Minibinder variants against a bacterial rhodanese domain-containing protein

The target is a bacterial rhodanese domain-containing protein, or possibly one domain of it: MPYQINFNMSIECIDKDELLRRINEKSASDFVIVDTVAKYDGNKYKIKGAKTVPYPEVVDRRSELAEFDEIIIYCKHKDCIASKKAALGLKLLNIPNVKVYEGGIDEWTALNLPLENE

The starting binder has 68 residues: QSLKETAKIAFPLIKDLLRELLPGVKDIKLEGFSIAKENEYYTDYNAWLSFRFEGVNYLDRYIVRFPN

The predicted pose of the binder on its target:
């Protein structure tokens, strides 16, 4: 068996209900939702209110994200690792309060939860 | 001994990951490596890493997991 290296850092995950509550409750929110999927899998939609930051750009654009109290990153589905890698990159640079919505855009759309156009 | 051999295997992989996550990172060093936790399925190691990114020096402890 080949061995694997995993940084077992404390990356907090939130579910669809927690994310939906954040979206529904505040116009004056101190959080940002980060869409790392971009458009390269044919996706036309993002989670309502999300800021599109493709995975390769997240660390370079961290100043746009760090101004928020909470950063919630998602990618395509629960098996996609891009959101967790992005979160790890930010945490390596001491950016606090970075969380991952694991269900991703696939779960969100399957449940008809709030979306907006890319 | 076994710890030393594990560190020699782990460090190149750690460097590759840091270079993927932090393009342009420099001066990656493994400052310390020790067993943090072990069980039937895996061993977790403390890895003290230093690196420089965009002119800023970082030093912190990370957990690296090896499956048994």
């Amino acid at each position: 068996m080949p061995y694997q290296i995993n940084f077992n850092m404390s990356i907090e995950c939130i579910d669809k209900d927690e994310l939906l509550r954040r979206i529904n409750e505040k116009s004056a929110s101190d959080f940002v939702i980060v869409d790392t999927v971009a458009k390269y899998d044919g996706n036309k939609y993002k989670i309502k209110g999300a800021k599109t930051v493709p995975y390769p750009e997240v660390v370079d654009r961290r100043s746009e994200l760090a101004e928020f109290d909470e950063i919630i990153i998602y990618c395509k589905h629960k098996d996609c690792i891009a959101s967790k890698k992005a979160a790890l990159g930010l945490k390596l640079l001491n950016i606090p309060n970075v969380k991952v919505y694991e269900g991703g855009i696939d779960e969100w759309t399957a449940l008809n939860l709030p979306l907006e156009n890319e | 001994q076994s710890l030393k051999e594990t560190a020699k295997i782990a460090f190149p992989l750690i460097k590759d990951l840091l270079r993927e996550l932090l393009p342009g990172v420099k001066d990656i060093k493994l400052e310390g490596f020790s067993i943090a936790k072990e069980n039937e399925y895996y061993t977790d190691y403390n890895a003290w890493l230093s690196f420089r990114f965009e002119g800023v020096n970082y030093l912190d402890r990370y957990i690296v997991r090896f499956p048994n």

All structures and binding outcomes here are computed predictions, and none comes from an experiment.

Round 1 gives the binder lysine in place of Glu20 and tryptophan in place of Glu54. Glu20, on helix 1, forms a salt bridge with target Lys85, while loop residue Glu54 pairs with target Arg62 and lies near the like-charged Asp60. Predicted binding is far weaker than for the starting design, which remains the baseline. The model cannot place the variant reliably. Losing both salt bridges and setting a positive charge beside Lys85 is a plausible cause.

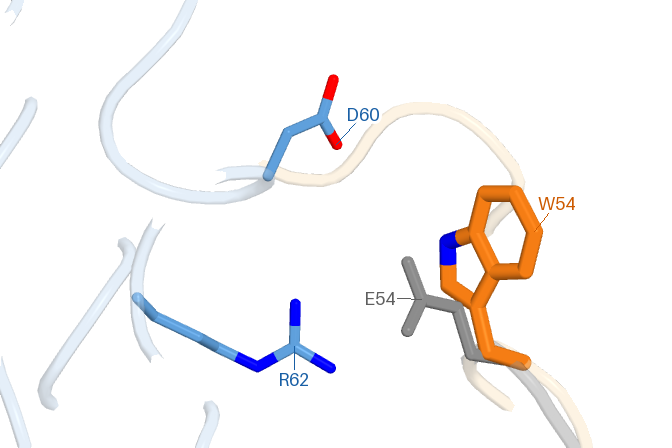
Tryptophan in place of Glu54, overlaid on the baseline pose by target Asp60 and Arg62, with the old side chain gray, the new one orange and target residues blue. Throughout, dashed lines are the polar contacts of just the one model drawn; the text follows the consensus of the predictions, so the two can differ.

Round 2 puts lysine in place of Leu17 on helix 1 and isoleucine in place of Val64 on strand 3. Leu17 rests against target Phe7, and Val64 grazes target Ile5. The variant is far inferior by the score and is dropped. No dependable binding geometry emerges. A charged amine probably suits the Phe7 ring poorly, though the effects of the two edits cannot be separated.

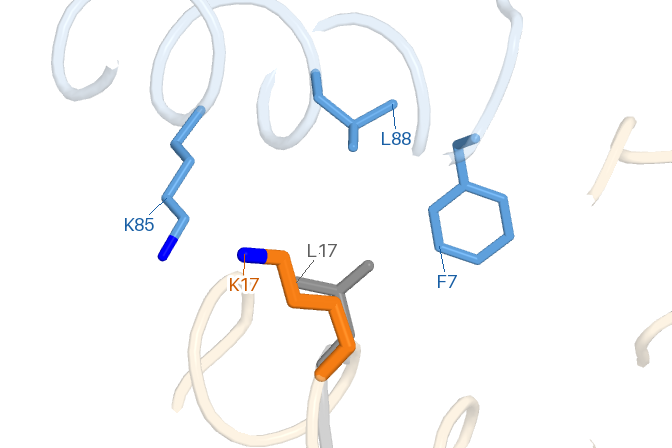
Lysine in place of Leu17, overlaid on the baseline pose near target Phe7, Lys85 and Leu88.

Round 3 tries phenylalanine in place of both Leu13 and Leu21 on helix 1. Leu13 contacts target Tyr3, and Leu21 sits among target Lys85, Leu88 and Leu92. Predicted affinity falls, so the leucines stay. The binder shifts: Phe13 meets target Ile5 instead of Tyr3, and Phe21 adds target Phe7 to its neighbours. Further contacts appear elsewhere, but the larger rings may push the helix out of a better fit.

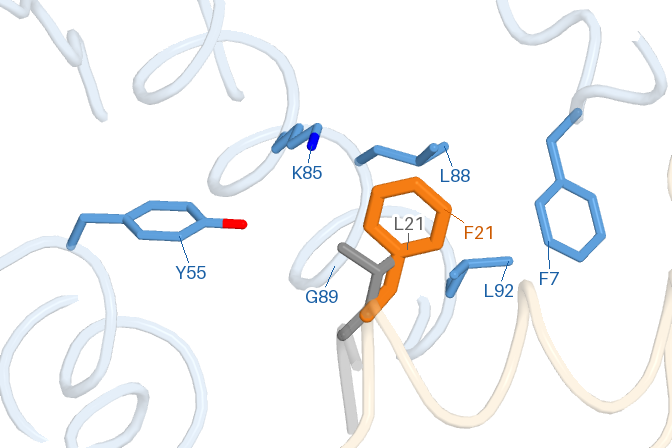
Phenylalanine in place of Leu21, with target Phe7, Lys85, Leu88 and Leu92.

In round 4, the edits are serine in place of Phe51 on strand 2 and leucine in place of Tyr62 on strand 3. Both original rings lie against target Leu92. By the model, this variant is much less likely to bind, and the baseline holds. Its position on the target is uncertain. A small, polar serine could leave Leu92 poorly covered or loosen the binder's own core.

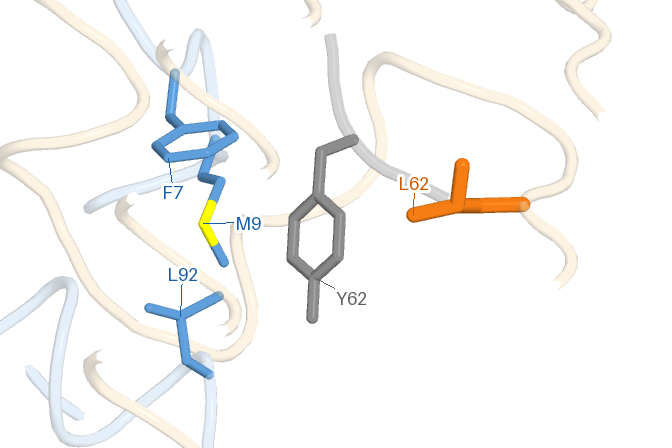
Leucine in place of Tyr62, overlaid on the baseline pose near target Phe7, Met9 and Leu92.

Round 5 introduces tryptophan in place of Leu22 and phenylalanine in place of Tyr58. Leu22, in a loop, nestles among target Val59, Leu92 and Leu93, and Tyr58 reaches Leu93 from strand 3. The modelled interaction gets much weaker, and neither edit is kept. There is no trustworthy complex to inspect. Tryptophan may be too large for this hydrophobic site, although the missing tyrosine hydroxyl could also matter.

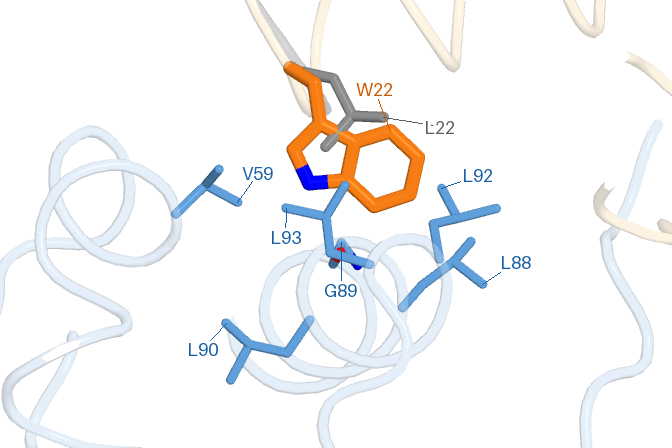
Tryptophan in place of Leu22, overlaid on the baseline pose by target Val59, Leu92 and Leu93.

Round 6 puts glutamate in place of Leu22, at that same hydrophobic site, and methionine in place of Ile63, a strand 3 residue that brushes target Asn6. Predicted affinity falls sharply, leaving the baseline unchanged. The model finds no convincing arrangement. The likely cost is burying a carboxylate among target Val59, Leu92 and Leu93, whose side chains cannot replace the water it would lose.

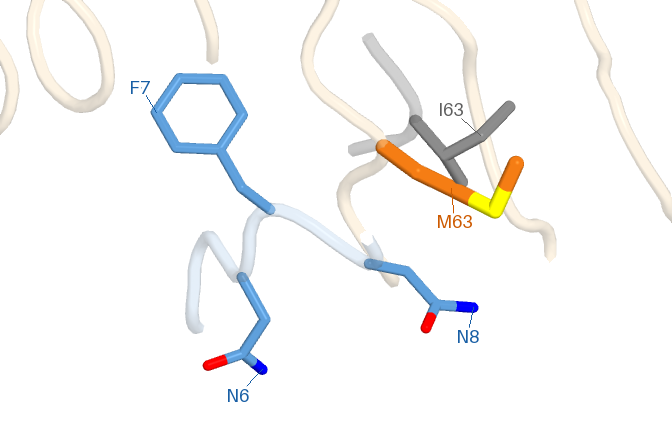
Methionine in place of Ile63, overlaid on the baseline pose beside target Asn6, Phe7 and Asn8.

Round 7 combines alanine in place of Glu20, the partner of target Lys85, with histidine in place of Phe53, which covers target Val59 and Leu93 from strand 2. By the score, the pair is far inferior and is set aside. The binding mode is unresolved. Alanine cannot form the salt bridge and histidine is more polar than phenylalanine, so either could be responsible.

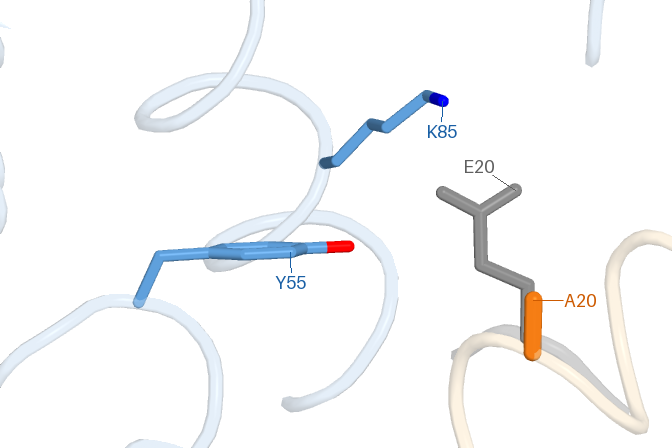
Alanine in place of Glu20, overlaid on the baseline pose near target Tyr55 and Lys85.

Round 8 tests isoleucine in place of Ala10 and lysine in place of Leu18. Neither of these helix 1 residues has a consistent contact with the target. Predicted binding is much weaker, and the starting design is still the baseline. The variant has no well-defined placement, and lost contacts do not explain the result. Added bulk or charge might disturb how the helix sits on the binder's strands.

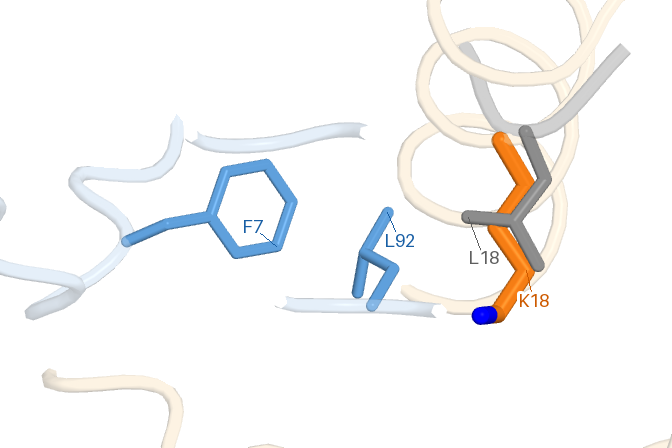
Lysine in place of Leu18, with target Phe7 and Leu92.

Round 9 tests isoleucine in place of Leu18 and arginine in place of Leu59 on strand 3. Neither leucine touches the target consistently. Predicted affinity rises, and both edits enter the baseline. Ile18 only skims target Leu92, and Arg59 finds no regular partner. Elsewhere, binder Glu20 gains a hydrogen bond to target Tyr55, binder Leu21 meets target Gly89, and binder Tyr58 reaches target Asn94. The benefit may be indirect, through a small adjustment in fit, and cannot be assigned to one edit.

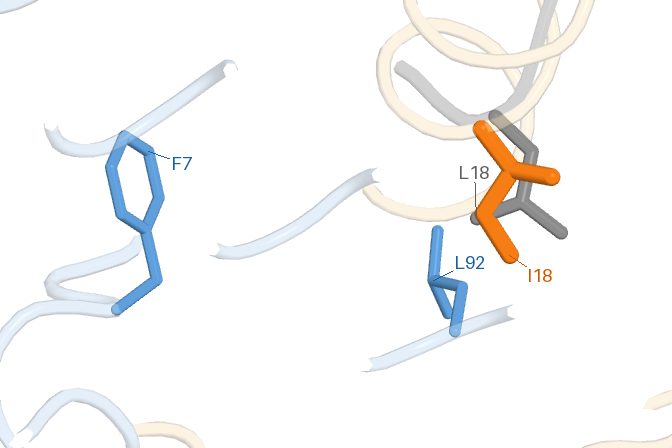
Isoleucine in place of Leu18, with target Phe7 and Leu92.

Round 10 brings aspartate in place of Ile9, which leans on target Tyr3 from helix 1, and leucine in place of Ile63, which lightly touches target Asn6 and Met9. Predicted binding is about the same, so the baseline is retained. Asp9 has no lasting target contact, Leu63 grazes target Asn8, Met9 and Ser10, and binder Tyr58 loses target Asn94. The contact between Ile9 and Tyr3 therefore seems dispensable.

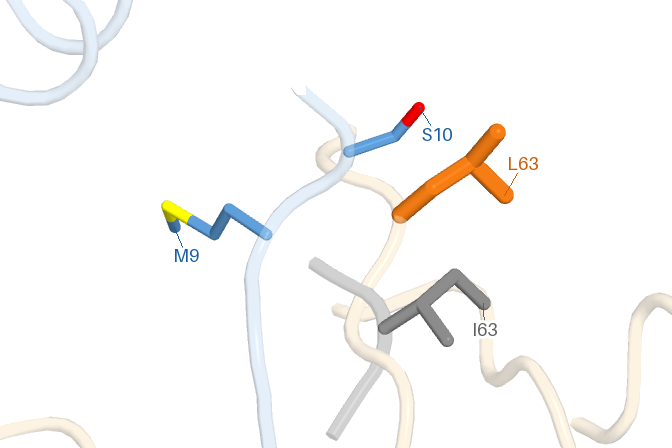
Leucine in place of Ile63, beside target Met9 and Ser10.

Round 11 uses valine in place of Ile9, next to target Tyr3, and glutamate in place of Ile18, at the edge of target Leu92. The modelled interaction gets far weaker, and the edits are discarded. The binder adopts a different pose, with Val9 just reaching target Ile5 and Glu18 just reaching target Leu88. Since position 9 tolerates even aspartate in round 10, charge at position 18 is the likelier problem, consistent with the lysine in round 8.

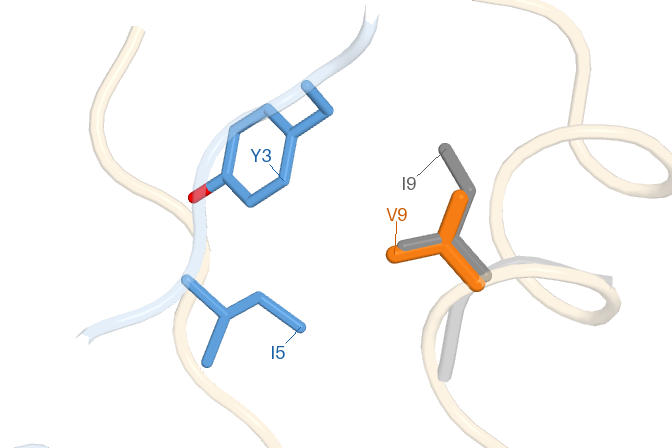
Valine in place of Ile9 near target Tyr3 and Ile5, with the baseline binder overlaid on the new pose.

Round 12 pairs phenylalanine in place of Leu21 with tryptophan in place of Glu54. Leu21 now contacts target Lys85, Leu88 and Gly89, and Glu54 still bridges to target Arg62. The variant is less likely to bind, by the model, and is not kept. Phe21 gains target Phe7 and Leu92 but leaves Gly89, while Trp54 trades the salt bridge for packing and a hydrogen bond with target Asp60. Binder Glu20 loses target Tyr55, and binder Phe51 loses Leu92. As in round 3, a ring at position 21 may crowd out useful neighbouring contacts.

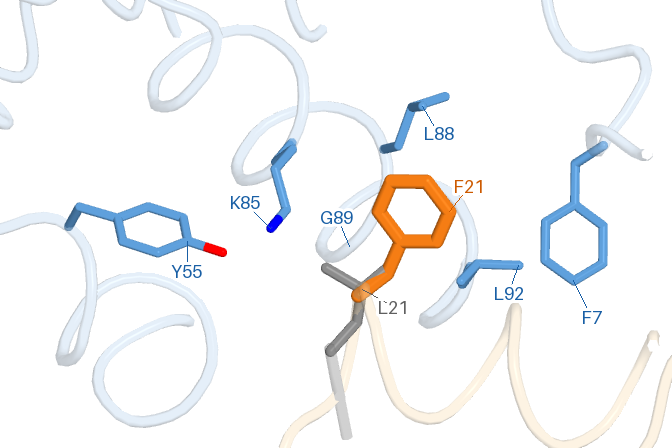
Phenylalanine in place of Leu21, among target Phe7, Tyr55, Lys85, Leu88, Gly89 and Leu92.

Round 13 edits strand 3, with valine in place of Tyr62 and leucine in place of Phe66. The old rings contact target Leu92 and Tyr3, respectively. Predicted binding is stronger, and this variant becomes the baseline. Val62 lightly touches target Phe7, Ser10, Leu88 and Leu92, and Leu66 settles against target Ile5. Binder Asp60 now meets target Leu92, binder Ile63 gains a backbone hydrogen bond to target Ser10, and binder Arg65 lies against target Asn6. Binder Ile9 and Tyr58 lose target Tyr3 and Asn94, respectively. Together, the smaller side chains may let the strand approach the target more closely.

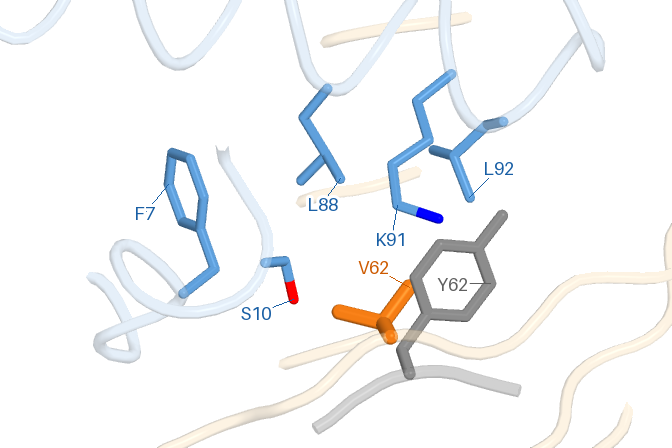
Valine in place of Tyr62, with target Phe7, Ser10, Leu88, Lys91 and Leu92.

Round 14 has glutamine in place of Glu54, the partner of target Arg62, and arginine in place of Val64, which now rests on target Ile5. The result is inferior by the score, so the baseline stands. Gln54 hydrogen bonds to target Asp60 and Arg62, and Arg64 keeps the Ile5 contact. Some new packing appears, but binder Leu17, Glu20 and Leu21 lose target Leu88, Tyr55 and Gly89, respectively. The cost may lie in this resettling of helix 1 or in the lost charge pair.

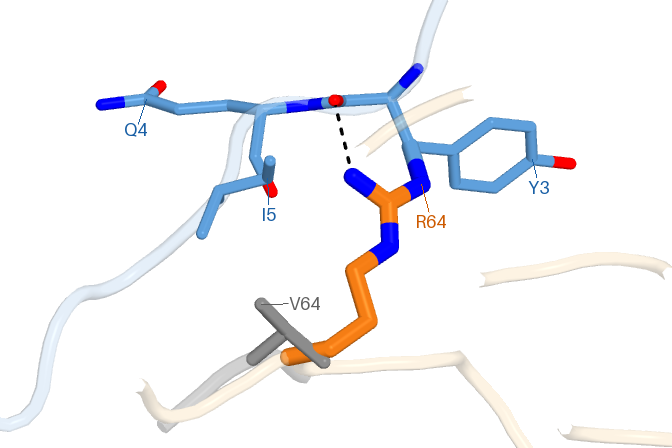
Arginine in place of Val64 near target Tyr3, Gln4 and Ile5, with the baseline binder overlaid on the new pose.

Round 15 puts tryptophan in place of Phe53, which covers target Val59 and Leu93, and aspartate in place of Glu54, opposite target Arg62. Predicted affinity is essentially unchanged, and the edits are not adopted. Trp53 keeps both hydrophobic contacts and extends to Arg62, which the shorter Asp54 hardly reaches. The extra packing may offset the missing salt bridge, or both changes may matter little.

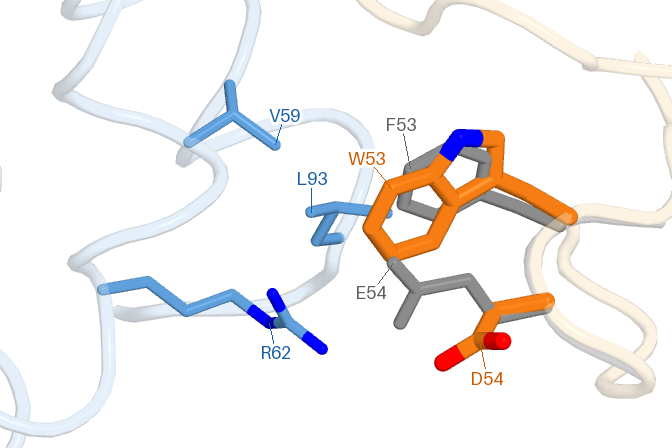
Tryptophan in place of Phe53 and aspartate in place of Glu54, with target Val59, Arg62 and Leu93.

In round 16, the binder takes histidine in place of Leu21 and arginine in place of Tyr58. Leu21 fits against target Lys85, Leu88 and Gly89, and Tyr58 against target Leu93. Predicted affinity falls steeply, and the baseline stays. His21 keeps Lys85 and Leu88 but not Gly89. Arg58 still touches Leu93 but brings its positive charge close to target Arg62. Binder Leu17, Glu20 and Phe51 also lose contacts. Charge repulsion and a polar ring in a hydrophobic site could both contribute.

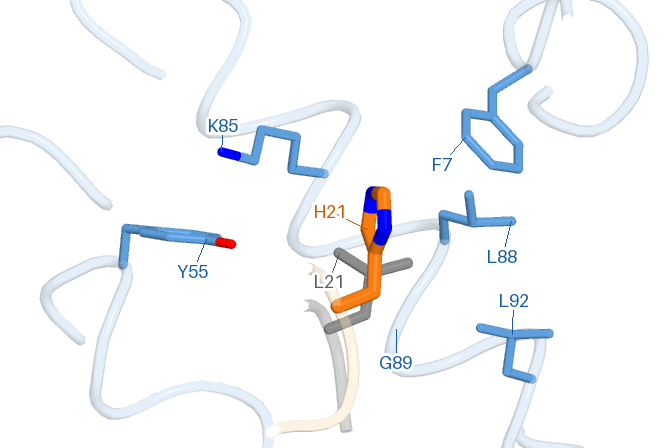
Histidine in place of Leu21, with target Lys85, Leu88, Gly89 and Leu92.

Round 17 combines aspartate in place of Glu54, which pairs with target Arg62, and threonine in place of Arg65. On strand 3, Arg65 lies along target Asn6 and Met9 and shares a backbone-to-backbone hydrogen bond with Asn6. The modelled interaction gets weaker, so neither edit is carried forward. Asp54 holds the salt bridge here, but Thr65 only brushes target Gln4, Asn6 and Asn8, and the contacts of helix 1 rearrange. A looser attachment of the strand is the likelier cause.

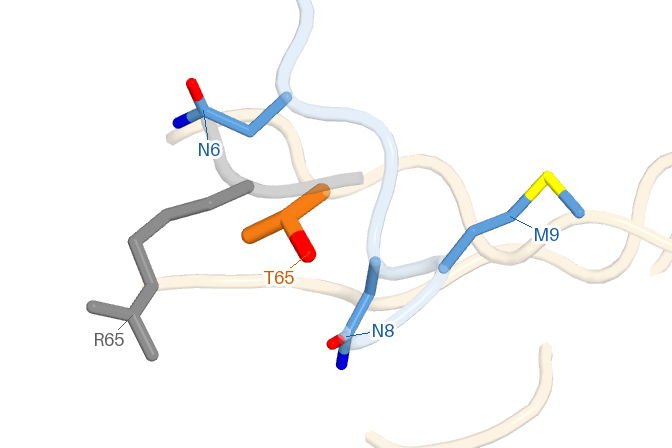
Threonine in place of Arg65, beside target Asn6, Asn8 and Met9.

Round 18 tries leucine in place of Ile18, which skims target Leu92, and threonine in place of Ile63, which contacts target Met9 and hydrogen bonds to target Ser10. The variant is about level by the score, and the baseline is kept. Leu18 sits more fully against Leu92, and Thr63 preserves both interactions, plausibly because it is branched like isoleucine and the hydrogen bond uses the backbone. Restoring leucine at no evident cost leaves the source of the gain in round 9 uncertain.

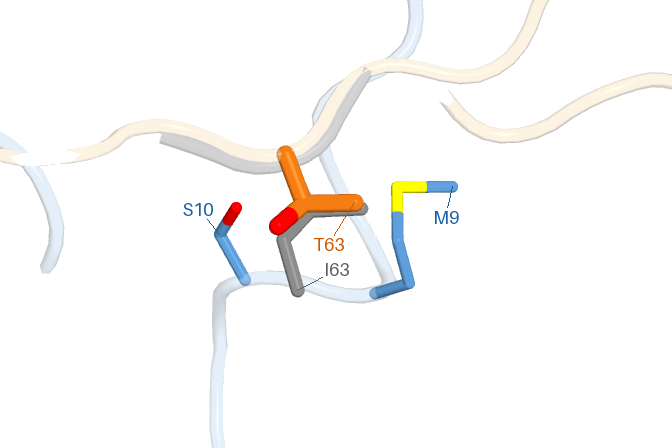
Threonine in place of Ile63, beside target Met9 and Ser10.

The best design overall comes from round 13 and carries Ile18, Arg59, Val62 and Leu66. Its predicted binding is far stronger than that of the starting design, and its interface is modelled with confidence. Its sequence is: QSLKETAKIAFPLIKDLIRELLPGVKDIKLEGFSIAKENEYYTDYNAWLSFRFEGVNYRDRVIVRLPN

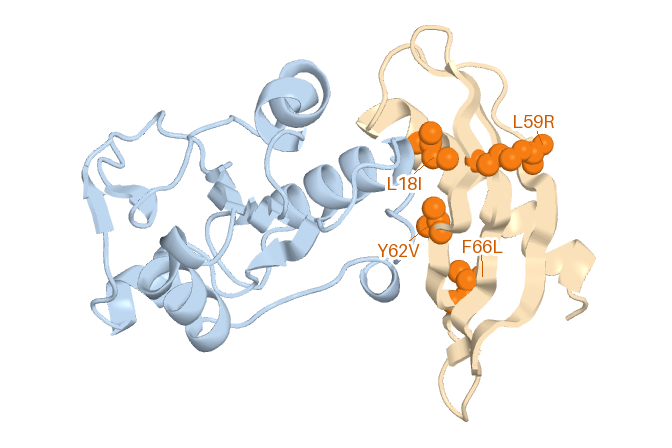
The whole final complex, with the target pale blue, the binder pale orange and side chains that differ from the start shown as orange spheres.

The predictions favor a binder that covers target Phe7, Val59, Leu88, Leu92 and Leu93 with hydrophobic side chains of fitting size: leucines at binder positions 17, 21 and 22, aromatic rings at 51, 53 and 58, and leucine or isoleucine at 18. Around this patch, the binder's acidic Glu20, Glu54 and Asp60 pair with target Lys85, Arg62 and Lys91, respectively. On strand 3, the predictions favor nonaromatic hydrophobic residues at 62 and 66, with binder Val64 and Leu66 against target Ile5 and backbone hydrogen bonds joining binder positions 63 and 65 to target Ser10 and Asn6. The side chains at binder positions 9 and 63 appear tolerant of change.

Because the edits come in pairs, what to avoid at any one binder position is an inference. The predictions argue against charge at 17, 18 or 22, rings at 21 or 22, removal of the acid at 20, polar replacements at 51 or 53, a positive charge at 58 near target Arg62, and a short side chain at 65.